User: The target is a bacterial PIN domain nuclease.

Target sequence: MIHLDTHVLAWLAGGHQSRIPAPVLDRIESEQVTYSPMARLELSYLHEIGRIAHPADRVLSHLRRTIGAGEDGTAFPDVVEEACRLEWTRDPFDRLIAAQAIAAGCPLATGDRILREALPDHTVWGPTSQK

Starting nanobody sequence: EVQLLESGGGEVQPGGSLRLSCAASGFRMGILPLSWYRQAPGKQREWVSYITKGGDTGYAESVKGRFTISRDNAKNTLYLQMSSLRAEDTAVYYCAKEFLNLAPEDDDEAYLVWGQGTLVTVKP

Here is the predicted structure of the unmutated complex.
Amino acid sequence: MIHLDTHVLAWLAGGHQSRIPAPVLDRIESEQVTYSPMARLELSYLHEIGRIAHPADRVLSHLRRTIGAGEDGTAFPDVVEEACRLEWTRDPFDRLIAAQAIAAGCPLATGDRILREALPDHTVWGPTSQK
Amino acid sequence: EVQLLESGGGEVQPGGSLRLSCAASGFRMGILPLSWYRQAPGKQREWVSYITKGGDTGYAESVKGRFTISRDNAKNTLYLQMSSLRAEDTAVYYCAKEFLNLAPEDDDEAYLVWGQGTLVTVKP
């Protein structure tokens, strides 16, 4: 199982697979794909401020129908407990999205350099020595 | 760029069978599924079948039980096995992929990427 951040969700919905490294595409193809409720909120925020054309439910409904993406159900207090340990970031979306993946025991696919540097054992991007 | 190429069309007698192929490039079909559409002479393009990442399939009522969609992710190729063909199945067959248009300045909700099509003719 692999978690996707908000950017990866948008890129898959919009047909921009070329922005996603091969190691991440390999896992998306072979594993169950999931996302944090905070990614849903971030998509809603991006639509509200005019950064994307569709509401979050339209984007996520499309992804559920096409790639089978589901929302992670880890209890919010447990996610917040993990988030409290991530003192190296003050971005609430990034912090809670990363905390969701850690609390669920799953890696997070993210291109965000700060997340990848702070959480090398919990994040996936590319390229790696394995591929 | 996303590209789709259909093949396998031809002439067939009523009751015959054909297997159509759609080779994809520029994306992995194992991640994002494709659909089959067809357009008969003088008619609008109509949906025929889909297959999801998880392998769930759907069919238009007019072809249910006669057509089978499948894919080979290693070859990045979608297939449509057609059997018990009828004159009404005569059409140009297309594979297509729907994407959302996320650009905030563009009012188009979604767009389809199409192949060139392959002609299936079922003789009277």
């Amino acid at each position: 199982m692999i978690h996707l951040d908000t950017h990866v969700l948008a890129w898959l919905a919009g047909g921009h697979q070329s922005r996603i490294p091969a190691p991440v595409l390999d896992r998306i193809e072979s594993e169950q794909v999931t996302y944090s409720p905070m990614a849903r909120l971030e998509l809603s925020y991006l639509h509200e401020i005019g950064r994307i054309a569709h509401p979050a439910d339209r984007v996520l409904s499309h992804l559920r129908r096409t790639i089978g993406a589901g929302e992670d159900g880890t209890a919010f207090p447990d996610v917040v407990e993990e988030a409290c340990r991530l003192e190296w970031t003050r971005d609430p979306f990034d912090r809670l999205i990363a905390a969701q993946a850690i609390a669920a025991g799953c890696p997070l696919a993210t291109g965000d350099r700060i997340l990848r540097e702070a959480l090398p054992d919990h994040t996936v991007w590319g390229p790696t020595s394995q591929k | 760029e996303v590209q789709l190429l259909e093949s396998g069309g031809g002439e067939v007698q009523p009751g015959g069978s054909l297997r159509l192929s759609c080779a994809a490039s520029g994306f992995r079909m194992g991640i994002l599924p494709l659909s089959w559409y067809r357009q008969a002479p003088g008619k609008q393009r109509e949906w025929v079948s889909y297959i999801t990442k998880g392998g769930d399939t759907g069919y238009a009522e007019s072809v249910k039980g006669r057509f089978t969609i499948s894919r080979d992710n290693a070859k990045n190729t979608l297939y449509l096995q057609m059997s018990s063909l009828r004159a009404e199945d005569t059409a140009v067959y297309y594979c297509a992929k729907e994407f959302l248009n996320l650009a905030p300045e563009d009012d188009d909700e979604a767009y389809l990427v199409w192949g060139q099509g392959t002609l299936v003719t079922v003789k009277p």

Reply: All structures and changes in binding described here are predicted, not measured.

User: What does P33R in the binder's CDR1 do?

Reply: It scores far above the start and is carried forward. Pro33 rests against target Thr66. Arg33 keeps that contact, reaches target Arg65 and forms a backbone hydrogen bond with Thr66, while binder Lys53 loses its own bond to Thr66 and binder Leu32 loosens its packing. Proline has no backbone NH to donate, so freeing the backbone may help, along with the wider packing, despite the like charge of Arg65.

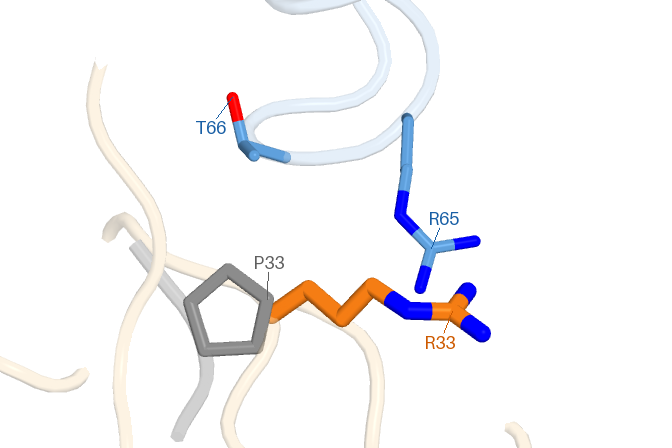
P33R beside target Arg65 and Thr66, with the old side chain gray, the new one orange and target residues blue. Only one of the repeated predictions is pictured each time, with dashes for its possible hydrogen bonds; some don't hold up in repeat predictions, and the text doesn't count them.

User: What about K53F in CDR2?

Reply: This variant scores far below the best design so far. Lys53 hydrogen-bonds to the backbone of target Ile28 and Glu31 and lies against Glu29. Phenylalanine's ring cannot make those bonds, but the variant cannot be placed reliably on the target, so the cause is uncertain.

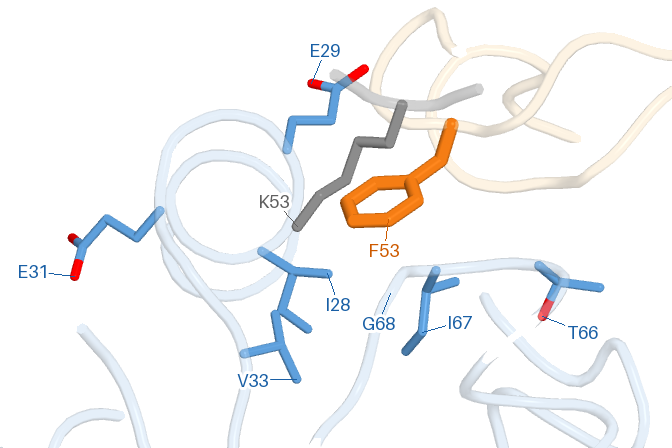
K53F near target Ile28, Glu29 and Glu31.

User: How does E109H in CDR3 fare?

Reply: It scores about level, so Glu109 stays. Its salt bridge to target Arg58 disappears, and histidine only grazes Arg58 and His54. Binder Asp108 picks up hydrogen bonds to both, which may compensate.

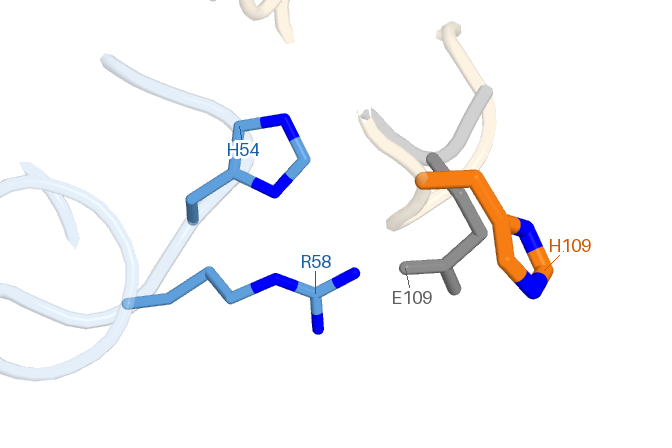
E109H with target His54 and Arg58.

User: And E98G?

Reply: That replacement scores below the best design so far. Glu98 lies against target Arg65 and forms a salt bridge with it, whereas glycine merely brushes target His62. Losing the charge pair is the likely cost, especially with binder Arg33 also near Arg65.

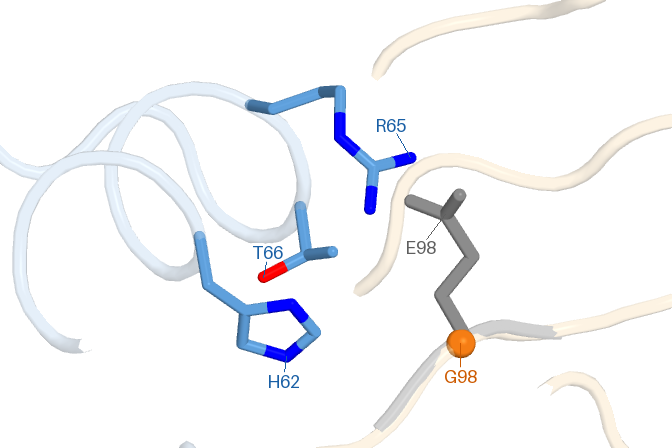
E98G alongside target His62, Arg65 and Thr66.

User: What happens with F99Y?

Reply: It scores above the best design so far and is kept alongside Arg33. Both rings sit against target Gly14, so the contacts do not explain the gain. This CDR3 position may prefer a more polar side chain.

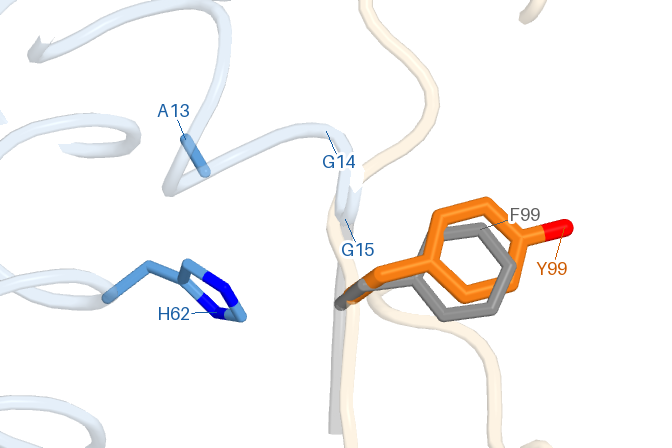
F99Y near target Ala13, Gly14 and Gly15.

User: How does L32Y in CDR1 compare?

Reply: The two designs score about the same, and Leu32 remains. Leucine only skims target Gln17, Thr66 and Ile67. Tyrosine presses against Gln17 and Ile67 and hydrogen-bonds to Gln17 and the backbone of target Leu12, while binder Pro104 gains contact with target Arg51. The cost of stripping water from polar groups may cancel these additions.

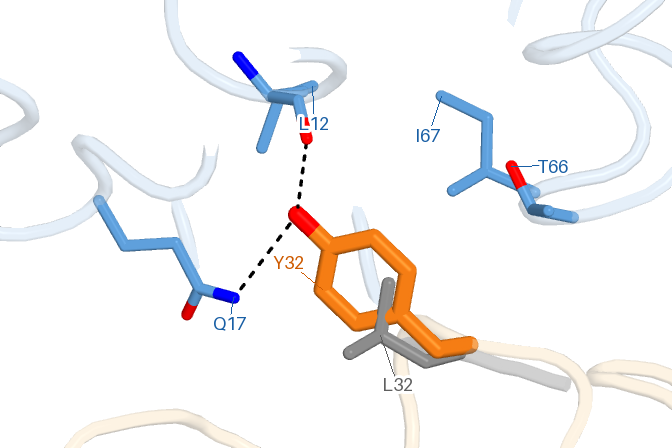
L32Y among target Leu12, Gln17, Thr66 and Ile67.

User: What about G30P in the same loop?

Reply: It scores far below the best design so far. Gly30 has only a glancing contact with target Glu29, and the proline variant has no dependable predicted arrangement. Proline restricts the backbone, so it may prevent a loop shape that glycine allows.

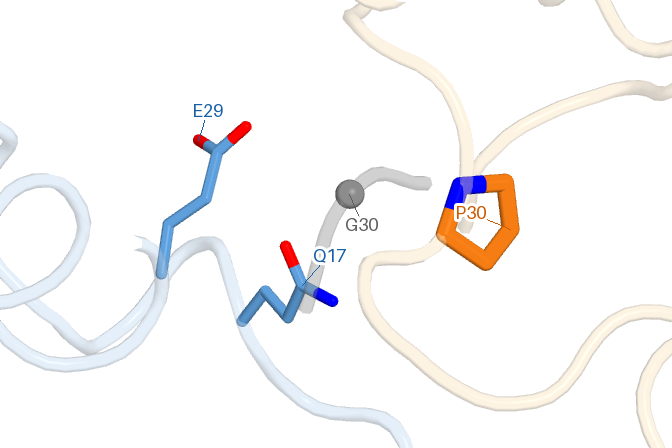
G30P laid onto the earlier design's pose, near target Gln17 and Glu29.

User: What does Y99D do?

Reply: Aspartate scores above tyrosine, so the best design so far now carries Arg33 and Asp99. The contact with target Gly14 persists, evidently without needing a ring. Binder Glu98 gains contact with target His62, while binder Leu100 loses contact with target Arg58. An acid may suit this region, where the target carries Arg58 and Arg65, although Asp99 makes no salt bridge.

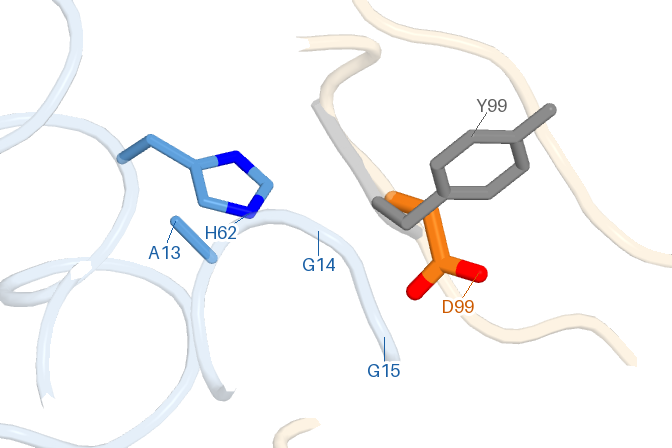
Y99D with target Gly14, Gly15 and His62.

User: And D108K, further along CDR3?

Reply: It scores on a par with the best design so far and is not kept. Asp108 hardly reaches target His54. Lys108 makes a backbone hydrogen bond to it, and binder Leu100 gains packing against target Ala13. Tolerance of a reversed charge suggests that this side chain contributes little.

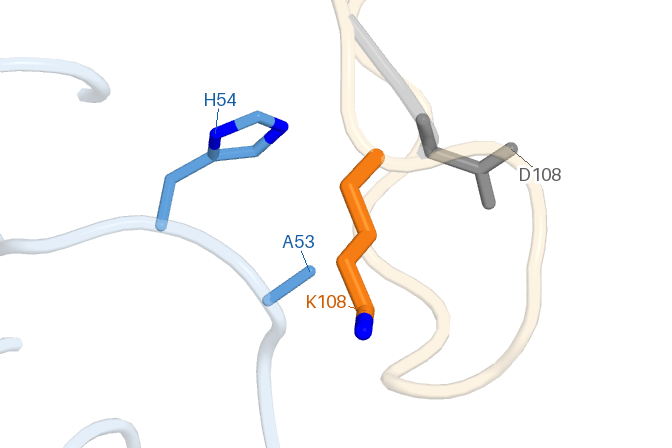
D108K beside target Ala53 and His54.

User: How does F27R in CDR1 fare?

Reply: This one scores far below the best design so far. Phe27 leans on target Gln17, but with arginine the modelled complex is too uncertain to read contacts from. The ring may both supply packing and support the loop, roles that a flexible, charged side chain fills poorly.

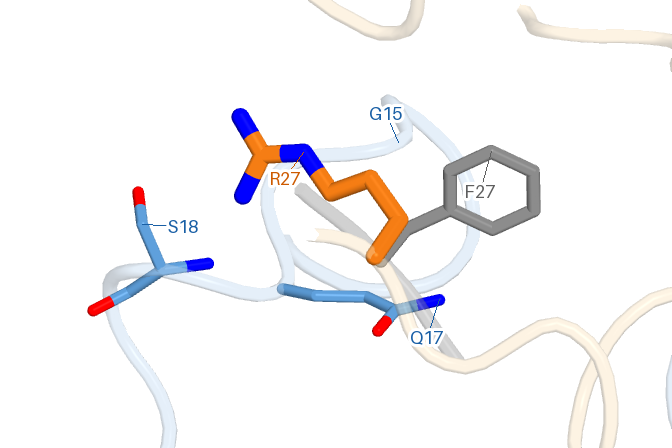
F27R near target Gly15, Gln17 and Ser18.

User: What happens with G30K?

Reply: Lysine scores below the glycine of the best design so far. It settles against target Glu29, which glycine scarcely meets, but forms no salt bridge. Together with G30P, this suggests that glycine's backbone freedom matters more than an added contact.

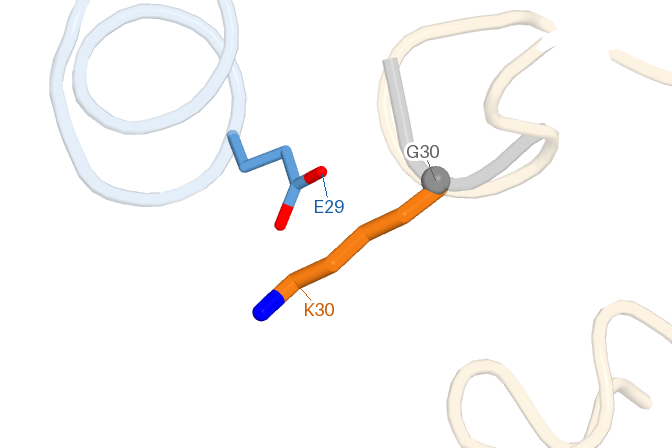
G30K next to target Glu29.

User: What about D99E?

Reply: The variant scores about level, so Asp99 stays. The longer acid touches target Gly15 instead of Gly14, and binder Glu98 shifts its packing from target His62 to Arg65. Across the variants here, polarity and negative charge seem to matter more than exact reach.

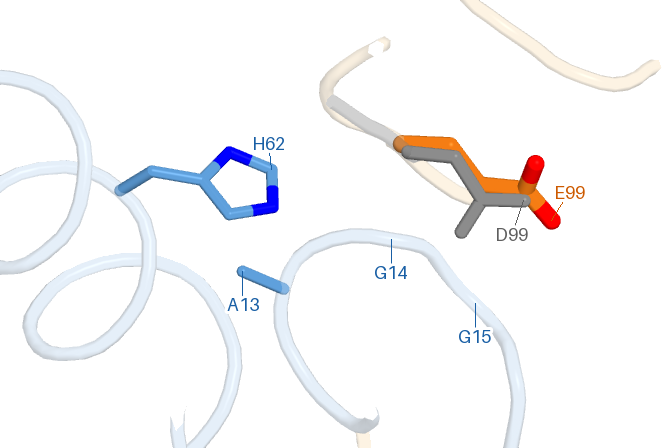
D99E with target Gly14, Gly15 and His62.

User: And D108E?

Reply: It scores much like the best design so far, and Asp108 is retained. A faint contact with target His54 becomes a backbone hydrogen bond, as with lysine. That bond evidently needs no particular charge and brings no clear predicted benefit.

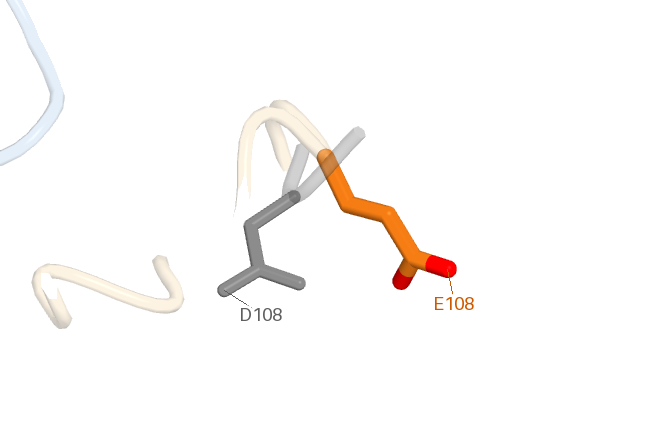
D108E, with no target residue close enough to be drawn.

User: How does F27Y compare?

Reply: It scores below the best design so far. Both rings rest on target Gln17, so the contacts offer no explanation. Since arginine also loses ground, the position may prefer a wholly nonpolar side chain.

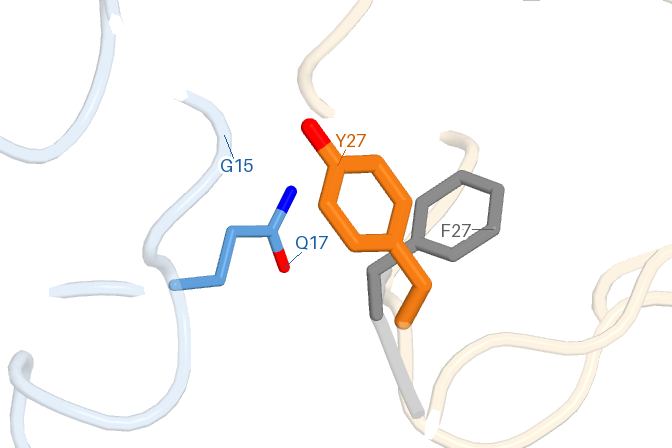
F27Y beside target Gly15 and Gln17.

User: What does K53W do?

Reply: Tryptophan scores about even with lysine, which stays. It gives up the hydrogen bonds to target Ile28 and Glu31 and the contact with Glu29, and lies instead along target Arg65, Thr66, Ile67 and Gly68. Its broad ring may recover through packing what the smaller phenylalanine cannot.

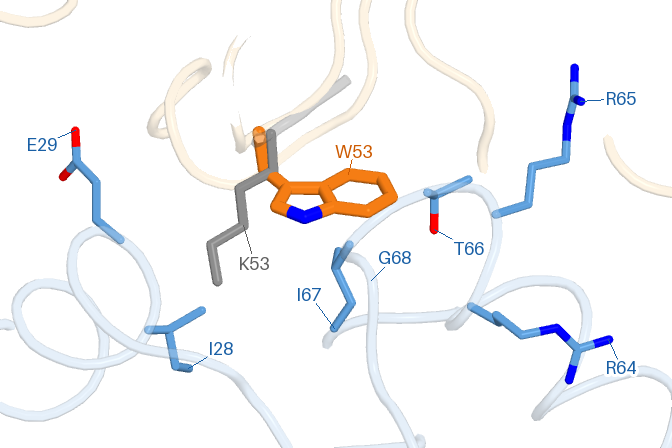
K53W among target Ile28, Glu29, Arg65, Thr66, Ile67 and Gly68.

User: What about R33N?

Reply: That replacement scores far below the best design so far. Asparagine keeps the packing against target Arg65 and Thr66 and the backbone bond to Thr66, removes the like-charge pairing and adds a hydrogen bond to Arg65's backbone. Elsewhere, binder Leu100 gains target Ala13, while binder Ile31 leaves target Leu25 and Ile67 for Gln17. That lost hydrophobic packing may be the cost, and a backbone NH alone seems insufficient to explain arginine's advantage.

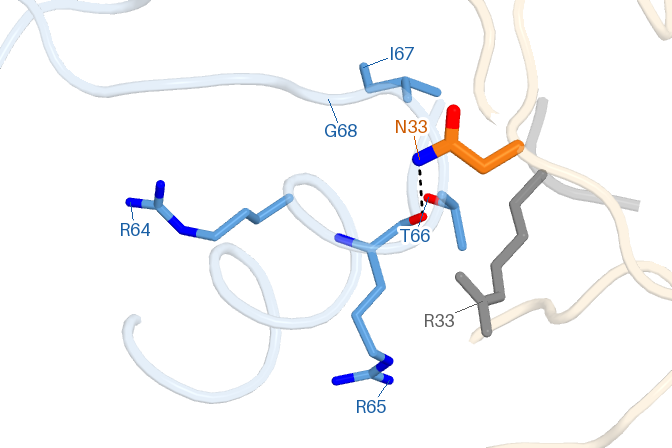
R33N near target Arg65, Thr66 and Ile67.

User: Which design is best overall?

Reply: The one carrying P33R and F99D, the latter reached through tyrosine. It scores far above the start, and its interface is predicted with confidence.

Final sequence: EVQLLESGGGEVQPGGSLRLSCAASGFRMGILRLSWYRQAPGKQREWVSYITKGGDTGYAESVKGRFTISRDNAKNTLYLQMSSLRAEDTAVYYCAKEDLNLAPEDDDEAYLVWGQGTLVTVKP

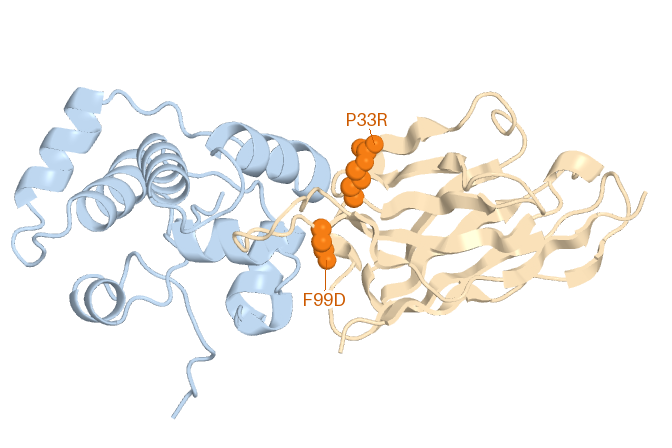
The whole final complex, with the target pale blue, the binder pale orange and the side chains from P33R and F99D as orange spheres.

User: What does this target want from a binder?

Reply: In CDR1, the predictions favor a nonpolar ring at 27 against target Gln17, glycine at 30, and arginine at 33 against target Arg65 and Thr66. At binder position 53, they accept lysine bonding to the target's backbone or tryptophan packing nearby. In CDR3, they favor glutamate at 98, paired with target Arg65, and either acid at 99, beside target Gly14 and Gly15.

Other modelled contacts are untested by replacement. Binder Arg28 forms salt bridges with target Asp26 and Glu29, and binder Ile31 covers target Leu25, Ile28 and Ile67. Binder Leu100, Asn101 and Leu102 make backbone hydrogen bonds with target Ala13, His54 and Ala53, respectively, with the leucines adding packing.

Binder positions 32, 108 and 109 tolerate the replacements tried. The predictions argue against arginine or tyrosine at 27, proline or lysine at 30, proline or asparagine at 33, phenylalanine at 53 and glycine at 98.